User: A tyrosine near the end of the target chain sits among the starting minibinder's phenylalanines. The target is the TipAS antibiotic-recognition domain-containing protein from Enterococcus.

Target: MDDEKYFVGELINLESDLAEKTKFLFEDLMDNSDKRIQLGEFRLAEVNSLKDKLDLFLKIKPEQQHTELLSLISFWERTFHEMKNVFEENDSNTSWMSSEYNNYQAQHVIVDEMIRTYYKSLKDE

Starting binder: MTTREFFAEATRIAQKYSDDLARAFGAANDLEAKIKAGRGTPEDVVEKERLAGEAEEIARKIKAELDRLLRRFANR

Backbone model:
Amino acid sequence: MDDEKYFVGELINLESDLAEKTKFLFEDLMDNSDKRIQLGEFRLAEVNSLKDKLDLFLKIKPEQQHTELLSLISFWERTFHEMKNVFEENDSNTSWMSSEYNNYQAQHVIVDEMIRTYYKSLKDE
Amino acid sequence: MTTREFFAEATRIAQKYSDDLARAFGAANDLEAKIKAGRGTPEDVVEKERLAGEAEEIARKIKAELDRLLRRFANR
């Protein structure tokens, strides 16, 4: 069995799940609605849990720590920092969060395509 | 081509487009927020769609370069 294709597939799933939930959290925080306060707390915990899973995966599979993926994680960490600030301070100024999220979003598109391309190159065994 | 060489070339491709893609996404996201808040004009909708098209075109260029890279990698 070719374990590498399996693990690259798991990386795709982890990275994609994190990106999807980060997008939902971004959208909730941009809404700045009182009724979203409790949903924001849930989504903060949810994305943090997915990030912990990705971090653990990369510790177990260090060969998957590609330069562009590490850059993506750095953008995510800056984005998450700003998301926590917006949520915890109930800050109507979302410009710094939006700036970091835009960088993260662009990097995610790139990294997702890179890893899926690499996945396609690997043989099923 | 080795796996290391594949990702080195893929990184070069990514760096070529990264700033333009982030800029297009950022401008589109700002307009979407304005529109959802009820402050958008018909011109804002048109511009948002133009920016989304720009981002989509950049993504197609990335994919095309990565597909070429894949063919080189798979043939070795």

How do they meet?

Expert: That tyrosine, target Y118, touches binder T3, F6, F7 and F73. The binder's first helix runs past target M114 and I110 to N102, while its second covers target E113, T117 and S121. Every structure and effect on binding described here is computed, not measured. Each design makes swaps in the template, the best design so far.

User: What does F7Y/A33R do?

Expert: In the first helix, F7 rests on target H66, M114 and Y118, and A33 grazes target M30. The pair is predicted to stabilize the complex greatly and becomes the template. Y7 keeps those ring contacts, while R33 packs against M30. Arginine's reach may help, though neither swap is tested alone.

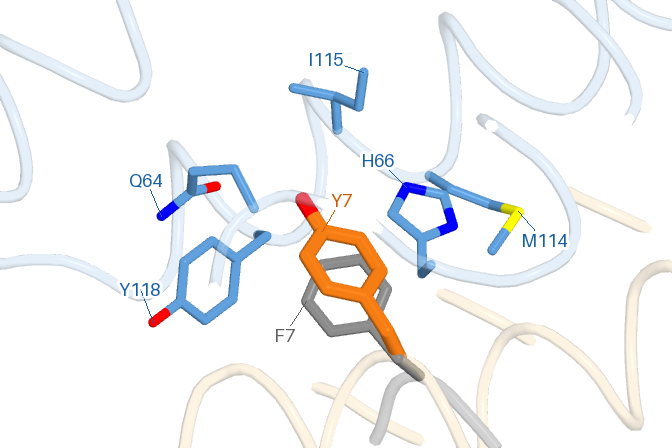
F7Y, with the old side chain gray, the new one orange, and target residues including H66, M114 and Y118 blue. These views use one predicted model apiece and draw its polar contacts as dashes; the text counts only contacts that most of the models share.

User: And Y7H/G26S?

Expert: Y7 lies against target H66, M114 and Y118; G26 skims target N102. Strong destabilization is predicted, so the template stays. S26 adds little, H7 retains only Y118, and binder T3 loses its hydrogen bonds. The smaller ring may fill this site poorly in this design.

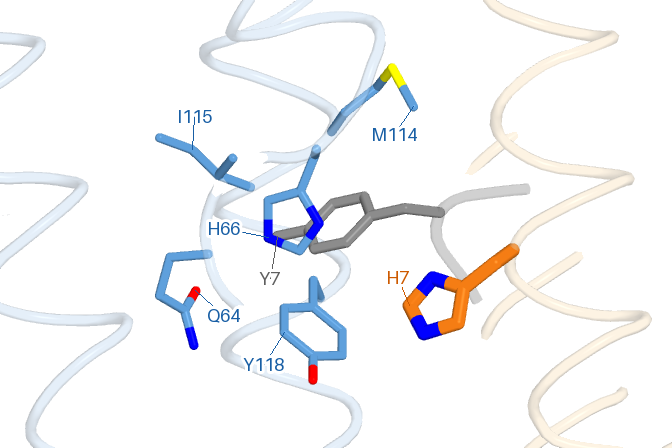
Y7H beside target H66, M114 and Y118.

User: What about Y7M/N29Q?

Expert: This replaces the same ring along with N29, which hydrogen-bonds to target N102 and Q105. It is predicted to destabilize the complex severely. No reliable pose emerges, so contacts cannot explain why.

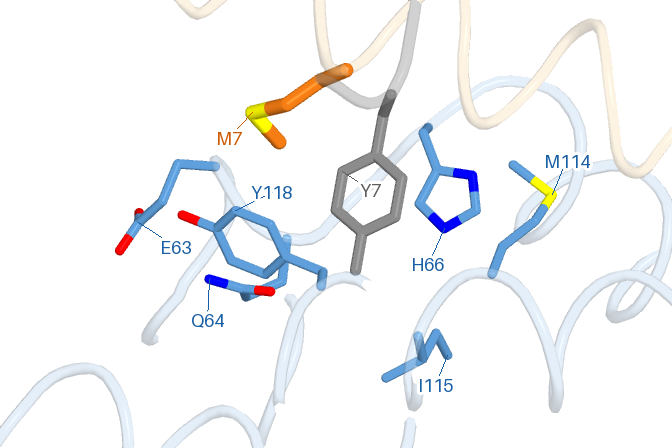
Y7M laid onto the template's pose, near target H66, M114 and Y118.

User: How does L70G fare?

Expert: L70, in the second helix, presses on target T117 and S121. Glycine is predicted to stabilize the complex greatly and is carried forward. G70 hardly reaches either residue, but far away, binder D30 and R33 gain hydrogen bonds to target N102, and R33 meets target F26. Removing bulk perhaps lets the binder settle differently.

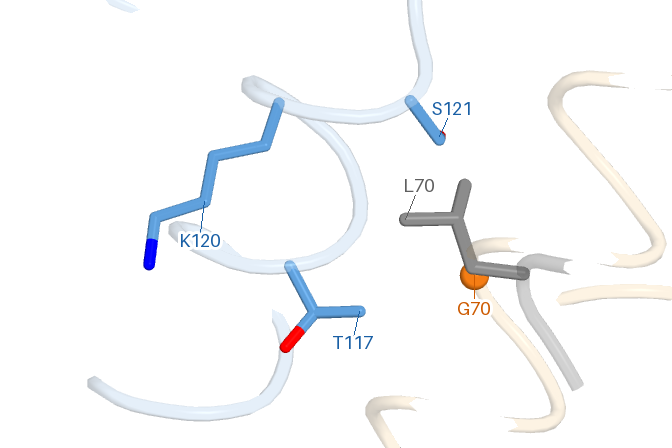
L70G opposite target T117, K120 and S121.

User: What happens with T11R/Q15H?

Expert: T11 packs against target E68, which Q15 only brushes. The prediction is a destabilized complex, even though R11 forms a salt bridge with E68 and a hydrogen bond to target T67. H15 stays marginal. Binder Y7 loses target M114 and binder D30 loses its bond to target N102, so accommodating arginine may cost more than it returns.

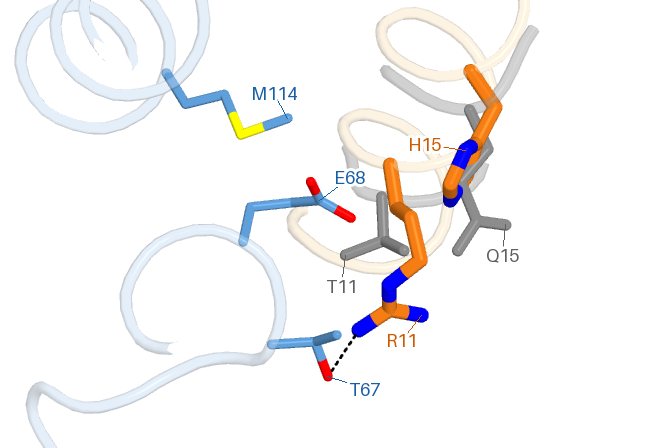
T11R/Q15H near target T67, E68 and M114.

User: And T3Y/S18P?

Expert: T3 touches and hydrogen-bonds to target Y118, while S18 scarcely reaches target I110. Together the swaps are predicted to destabilize the complex sharply. Y3 adds contacts with target E63, Q64 and H66, and P18 meets I110, but binder D30 and R33 lose their bonds to target N102. Proline, which cannot donate a backbone hydrogen bond, plausibly distorts the first helix.

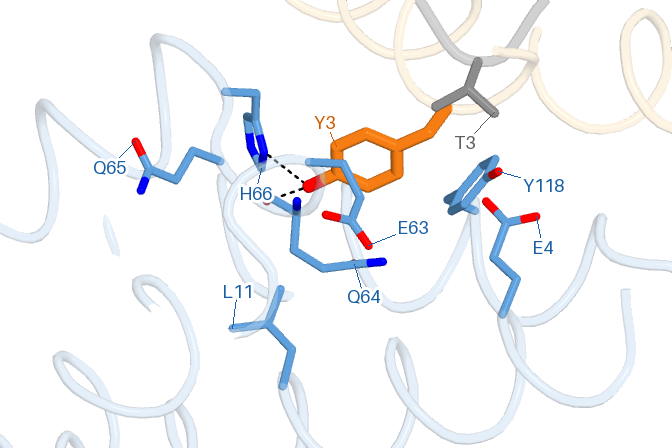
T3Y among target E63, Q64, H66 and Y118.

User: What comes of D67E/R76K?

Expert: D67 sits near the like-charged target E113, and terminal R76 grazes target S121 and L122. This design is predicted to destabilize the complex. E67 remains near E113, K76 has no lasting contact, and binder K63 loses its salt bridge to E113. The longer acid may interfere with that pairing.

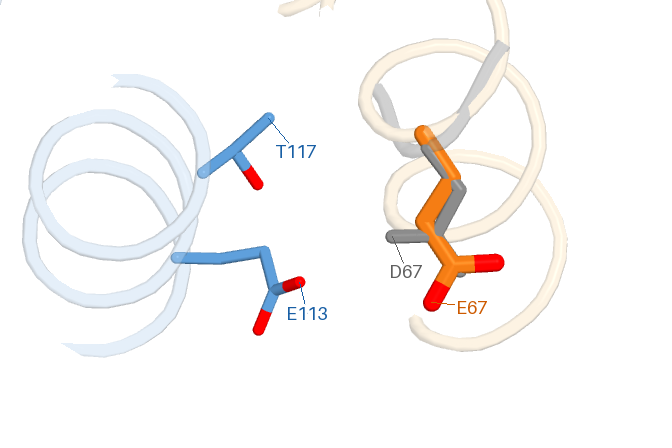
D67E near target E113 and T117.

User: How about Q15I/A74V?

Expert: Q15 lightly touches target E68, and A74 rests on target S121. A large destabilization is predicted. I15 makes no consistent contact, while V74 keeps S121. The contacts explain little, though both new residues are beta-branched, which generally suits helices less well.

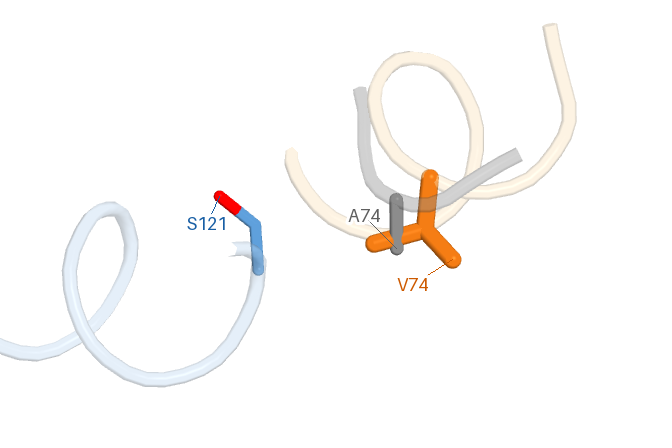
A74V beside target S121.

User: What does Y7F/I62V give?

Expert: Y7 contacts target H66, M114 and Y118; I62 just reaches target I110. Predicted stability is essentially unchanged, and the template stands. F7 keeps the same partners and V62 packs against I110. This suggests the ring matters more than its hydroxyl, although the swaps could offset each other.

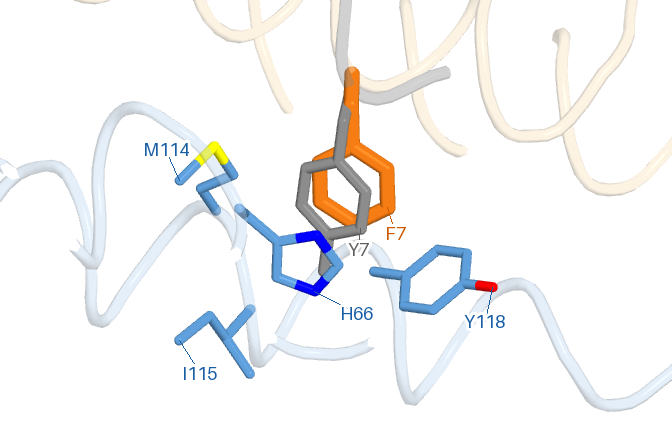
Y7F against target H66, M114, I115 and Y118.

User: And L21I/A74S?

Expert: L21 leans on target I110, and A74 on target S121. These swaps are predicted to destabilize the complex. S74 hydrogen-bonds to the backbone of S121, but I21 only skims target V109 and I110. Poorer coverage of that hydrophobic patch is a possible cause.

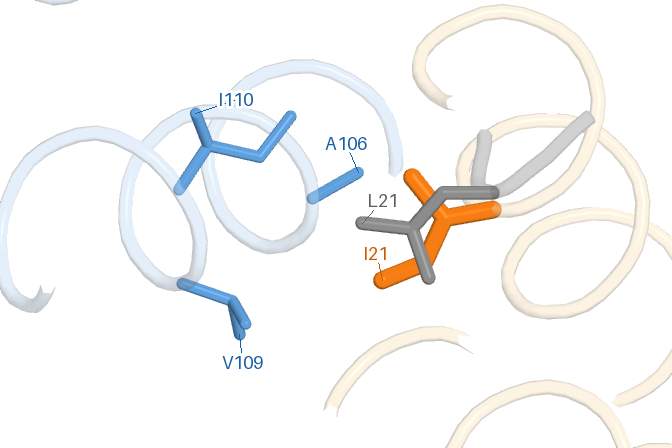
L21I facing target A106, V109 and I110.

User: What about G26N alone?

Expert: G26 makes only glancing contact with target N102. Asparagine is predicted to destabilize the complex, despite packing against N102 and hydrogen-bonding to target N103. Those gains do not explain the result; perhaps they fail to repay the cost of stripping water from the amide.

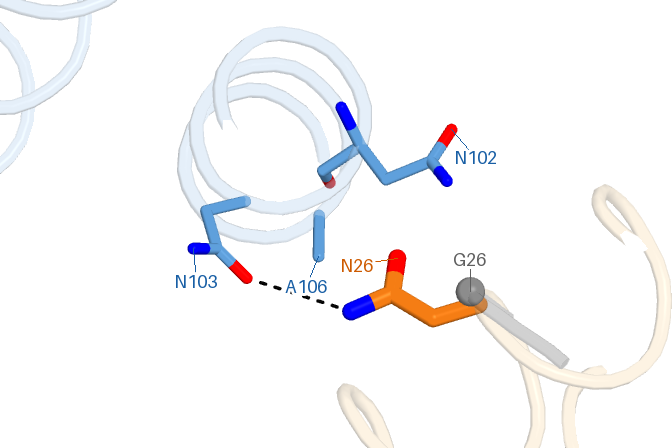
G26N near target N102, N103 and A106.

User: How does T11F/G70H do?

Expert: T11 sits against target E68, and G70 hardly touches target T117 and S121. The complex is predicted to be heavily destabilized, with no dependable pose. Either ring might crowd the interface, but their effects cannot be separated.

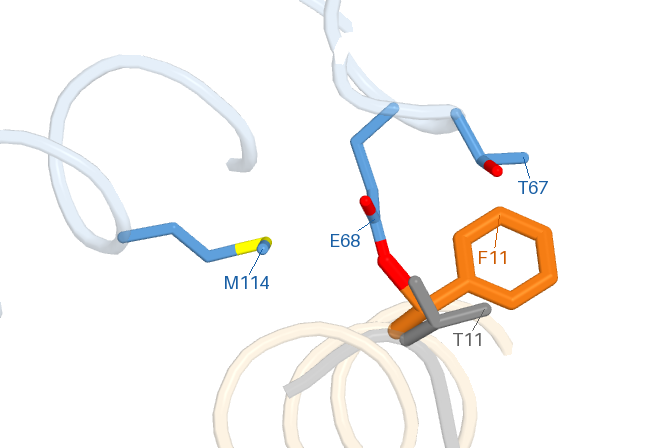
T11F beside target T67, E68 and M114.

User: And A14D?

Expert: A14 also lies against target E68. This single swap is predicted to destabilize the complex greatly. The pose is uncertain, but placing a carboxylate beside E68 probably brings charge repulsion.

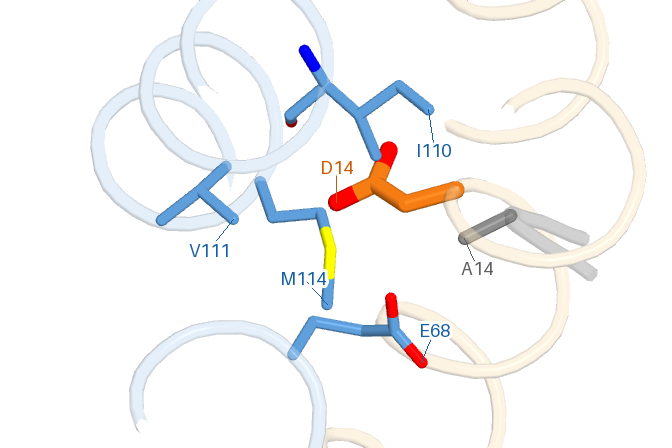
A14D laid onto the template's pose, near target E68, I110, V111 and M114.

User: What happens with L21Y/A59L?

Expert: L21 touches target I110, while A59, in the second helix, has no regular partner. The pair is predicted to stabilize the complex and becomes the template. Y21 spans target A106, V109 and I110, L59 reaches V109, and binder I62 now packs against I110. Covering this hydrophobic patch from both helices likely outweighs losing binder K63's salt bridge to target E113. Binder Q15 also gains a hydrogen bond to target E68.

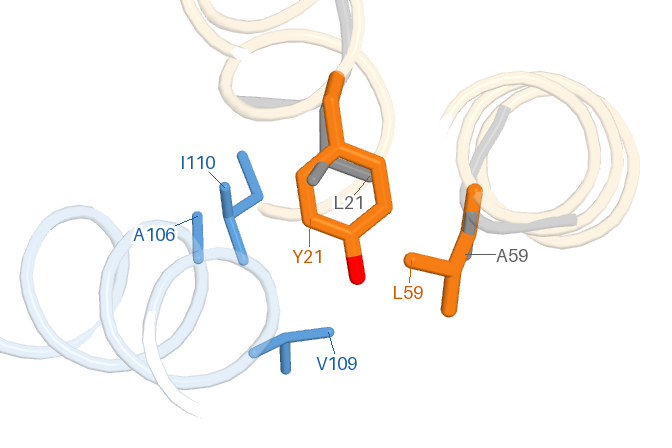
L21Y/A59L around target A106, V109 and I110.

User: What about Y7H/A74Y?

Expert: Y7 still contacts target H66, M114 and Y118, and A74 meets target S121. The design is predicted neither to stabilize nor to destabilize the complex appreciably, so the template stays. H7 loses M114 but hydrogen-bonds to target H66 and E68, while Y74 extends to target K123. These gains may compensate, which would explain why histidine fares better here than alongside G26S.

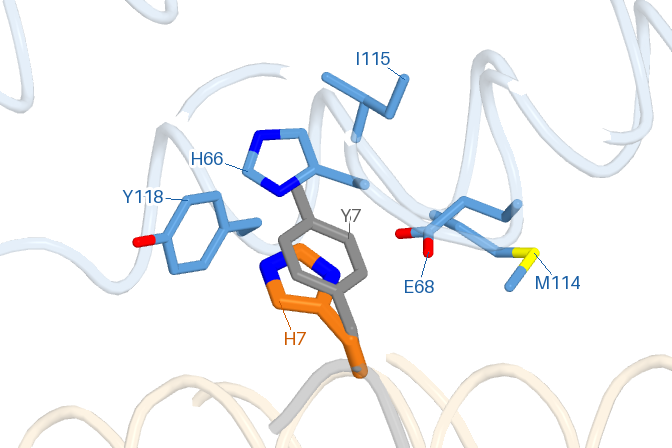
Y7H among target H66, E68, M114 and Y118.

User: And T11A/G26R?

Expert: T11 packs against target T67 and E68, and the backbone of G26 hydrogen-bonds to target N102. Destabilization is predicted. A11 loses T67, while R26 trades that backbone bond for packing against N102 and a bond to target N103. This echoes G26N, though trimming threonine may also contribute.

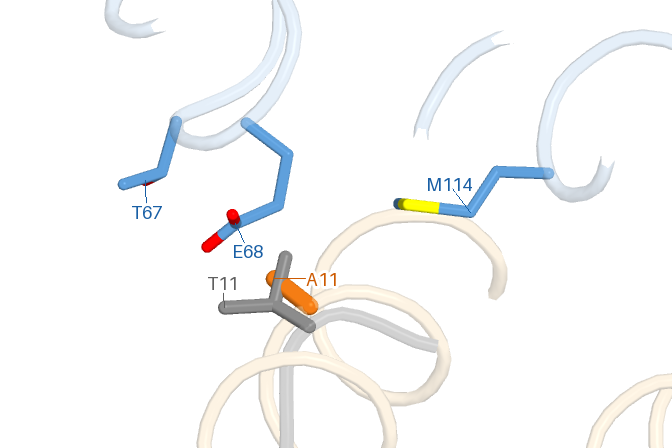
T11A near target T67, E68 and M114.

User: Which design ranks highest overall?

Expert: The one carrying F7Y/L21Y/A33R/A59L/L70G, which is predicted to stabilize the complex greatly relative to the start.

Its sequence: MTTREFYAEATRIAQKYSDDYARAFGAANDLERKIKAGRGTPEDVVEKERLAGEAEEILRKIKAELDRLGRRFANR

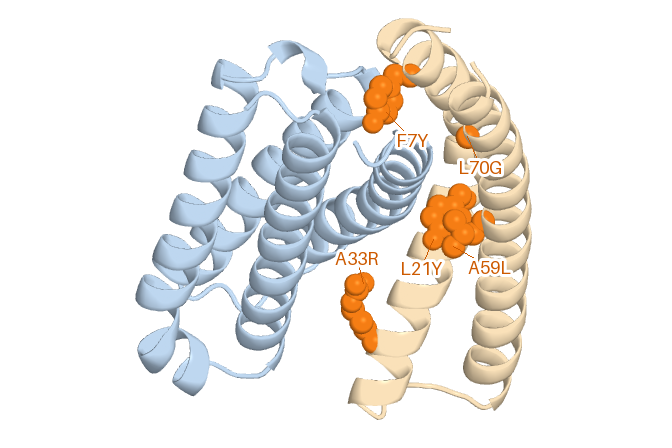
The whole final complex, with the target pale blue, the binder pale orange, and side chains that differ from the start as orange spheres.

User: What does this target want from a binder?

Expert: The predictions favor covering two patches. Around target M114 and Y118, they favor tyrosine or phenylalanine at binder position 7, supported by binder T3, F6, A10, L66 and F73; histidine there is tolerated in only one setting. Over target A106, V109 and I110, they favor large, mostly nonpolar side chains, with binder Y21 and L59 together beside F25 and I62. At the polar end, binder N29, D30 and R33 supply modelled hydrogen bonds to target Q105 and N102.

Elsewhere the predictions favor small binder residues: glycine at 26 and 70, alanine at 14 and, on evidence from paired swaps only, threonine at 11. They argue against an acid at 14 beside target E68 and, less certainly, against proline within the first helix or a longer acid near target E113. An added hydrogen bond or salt bridge does not by itself mean greater predicted stability.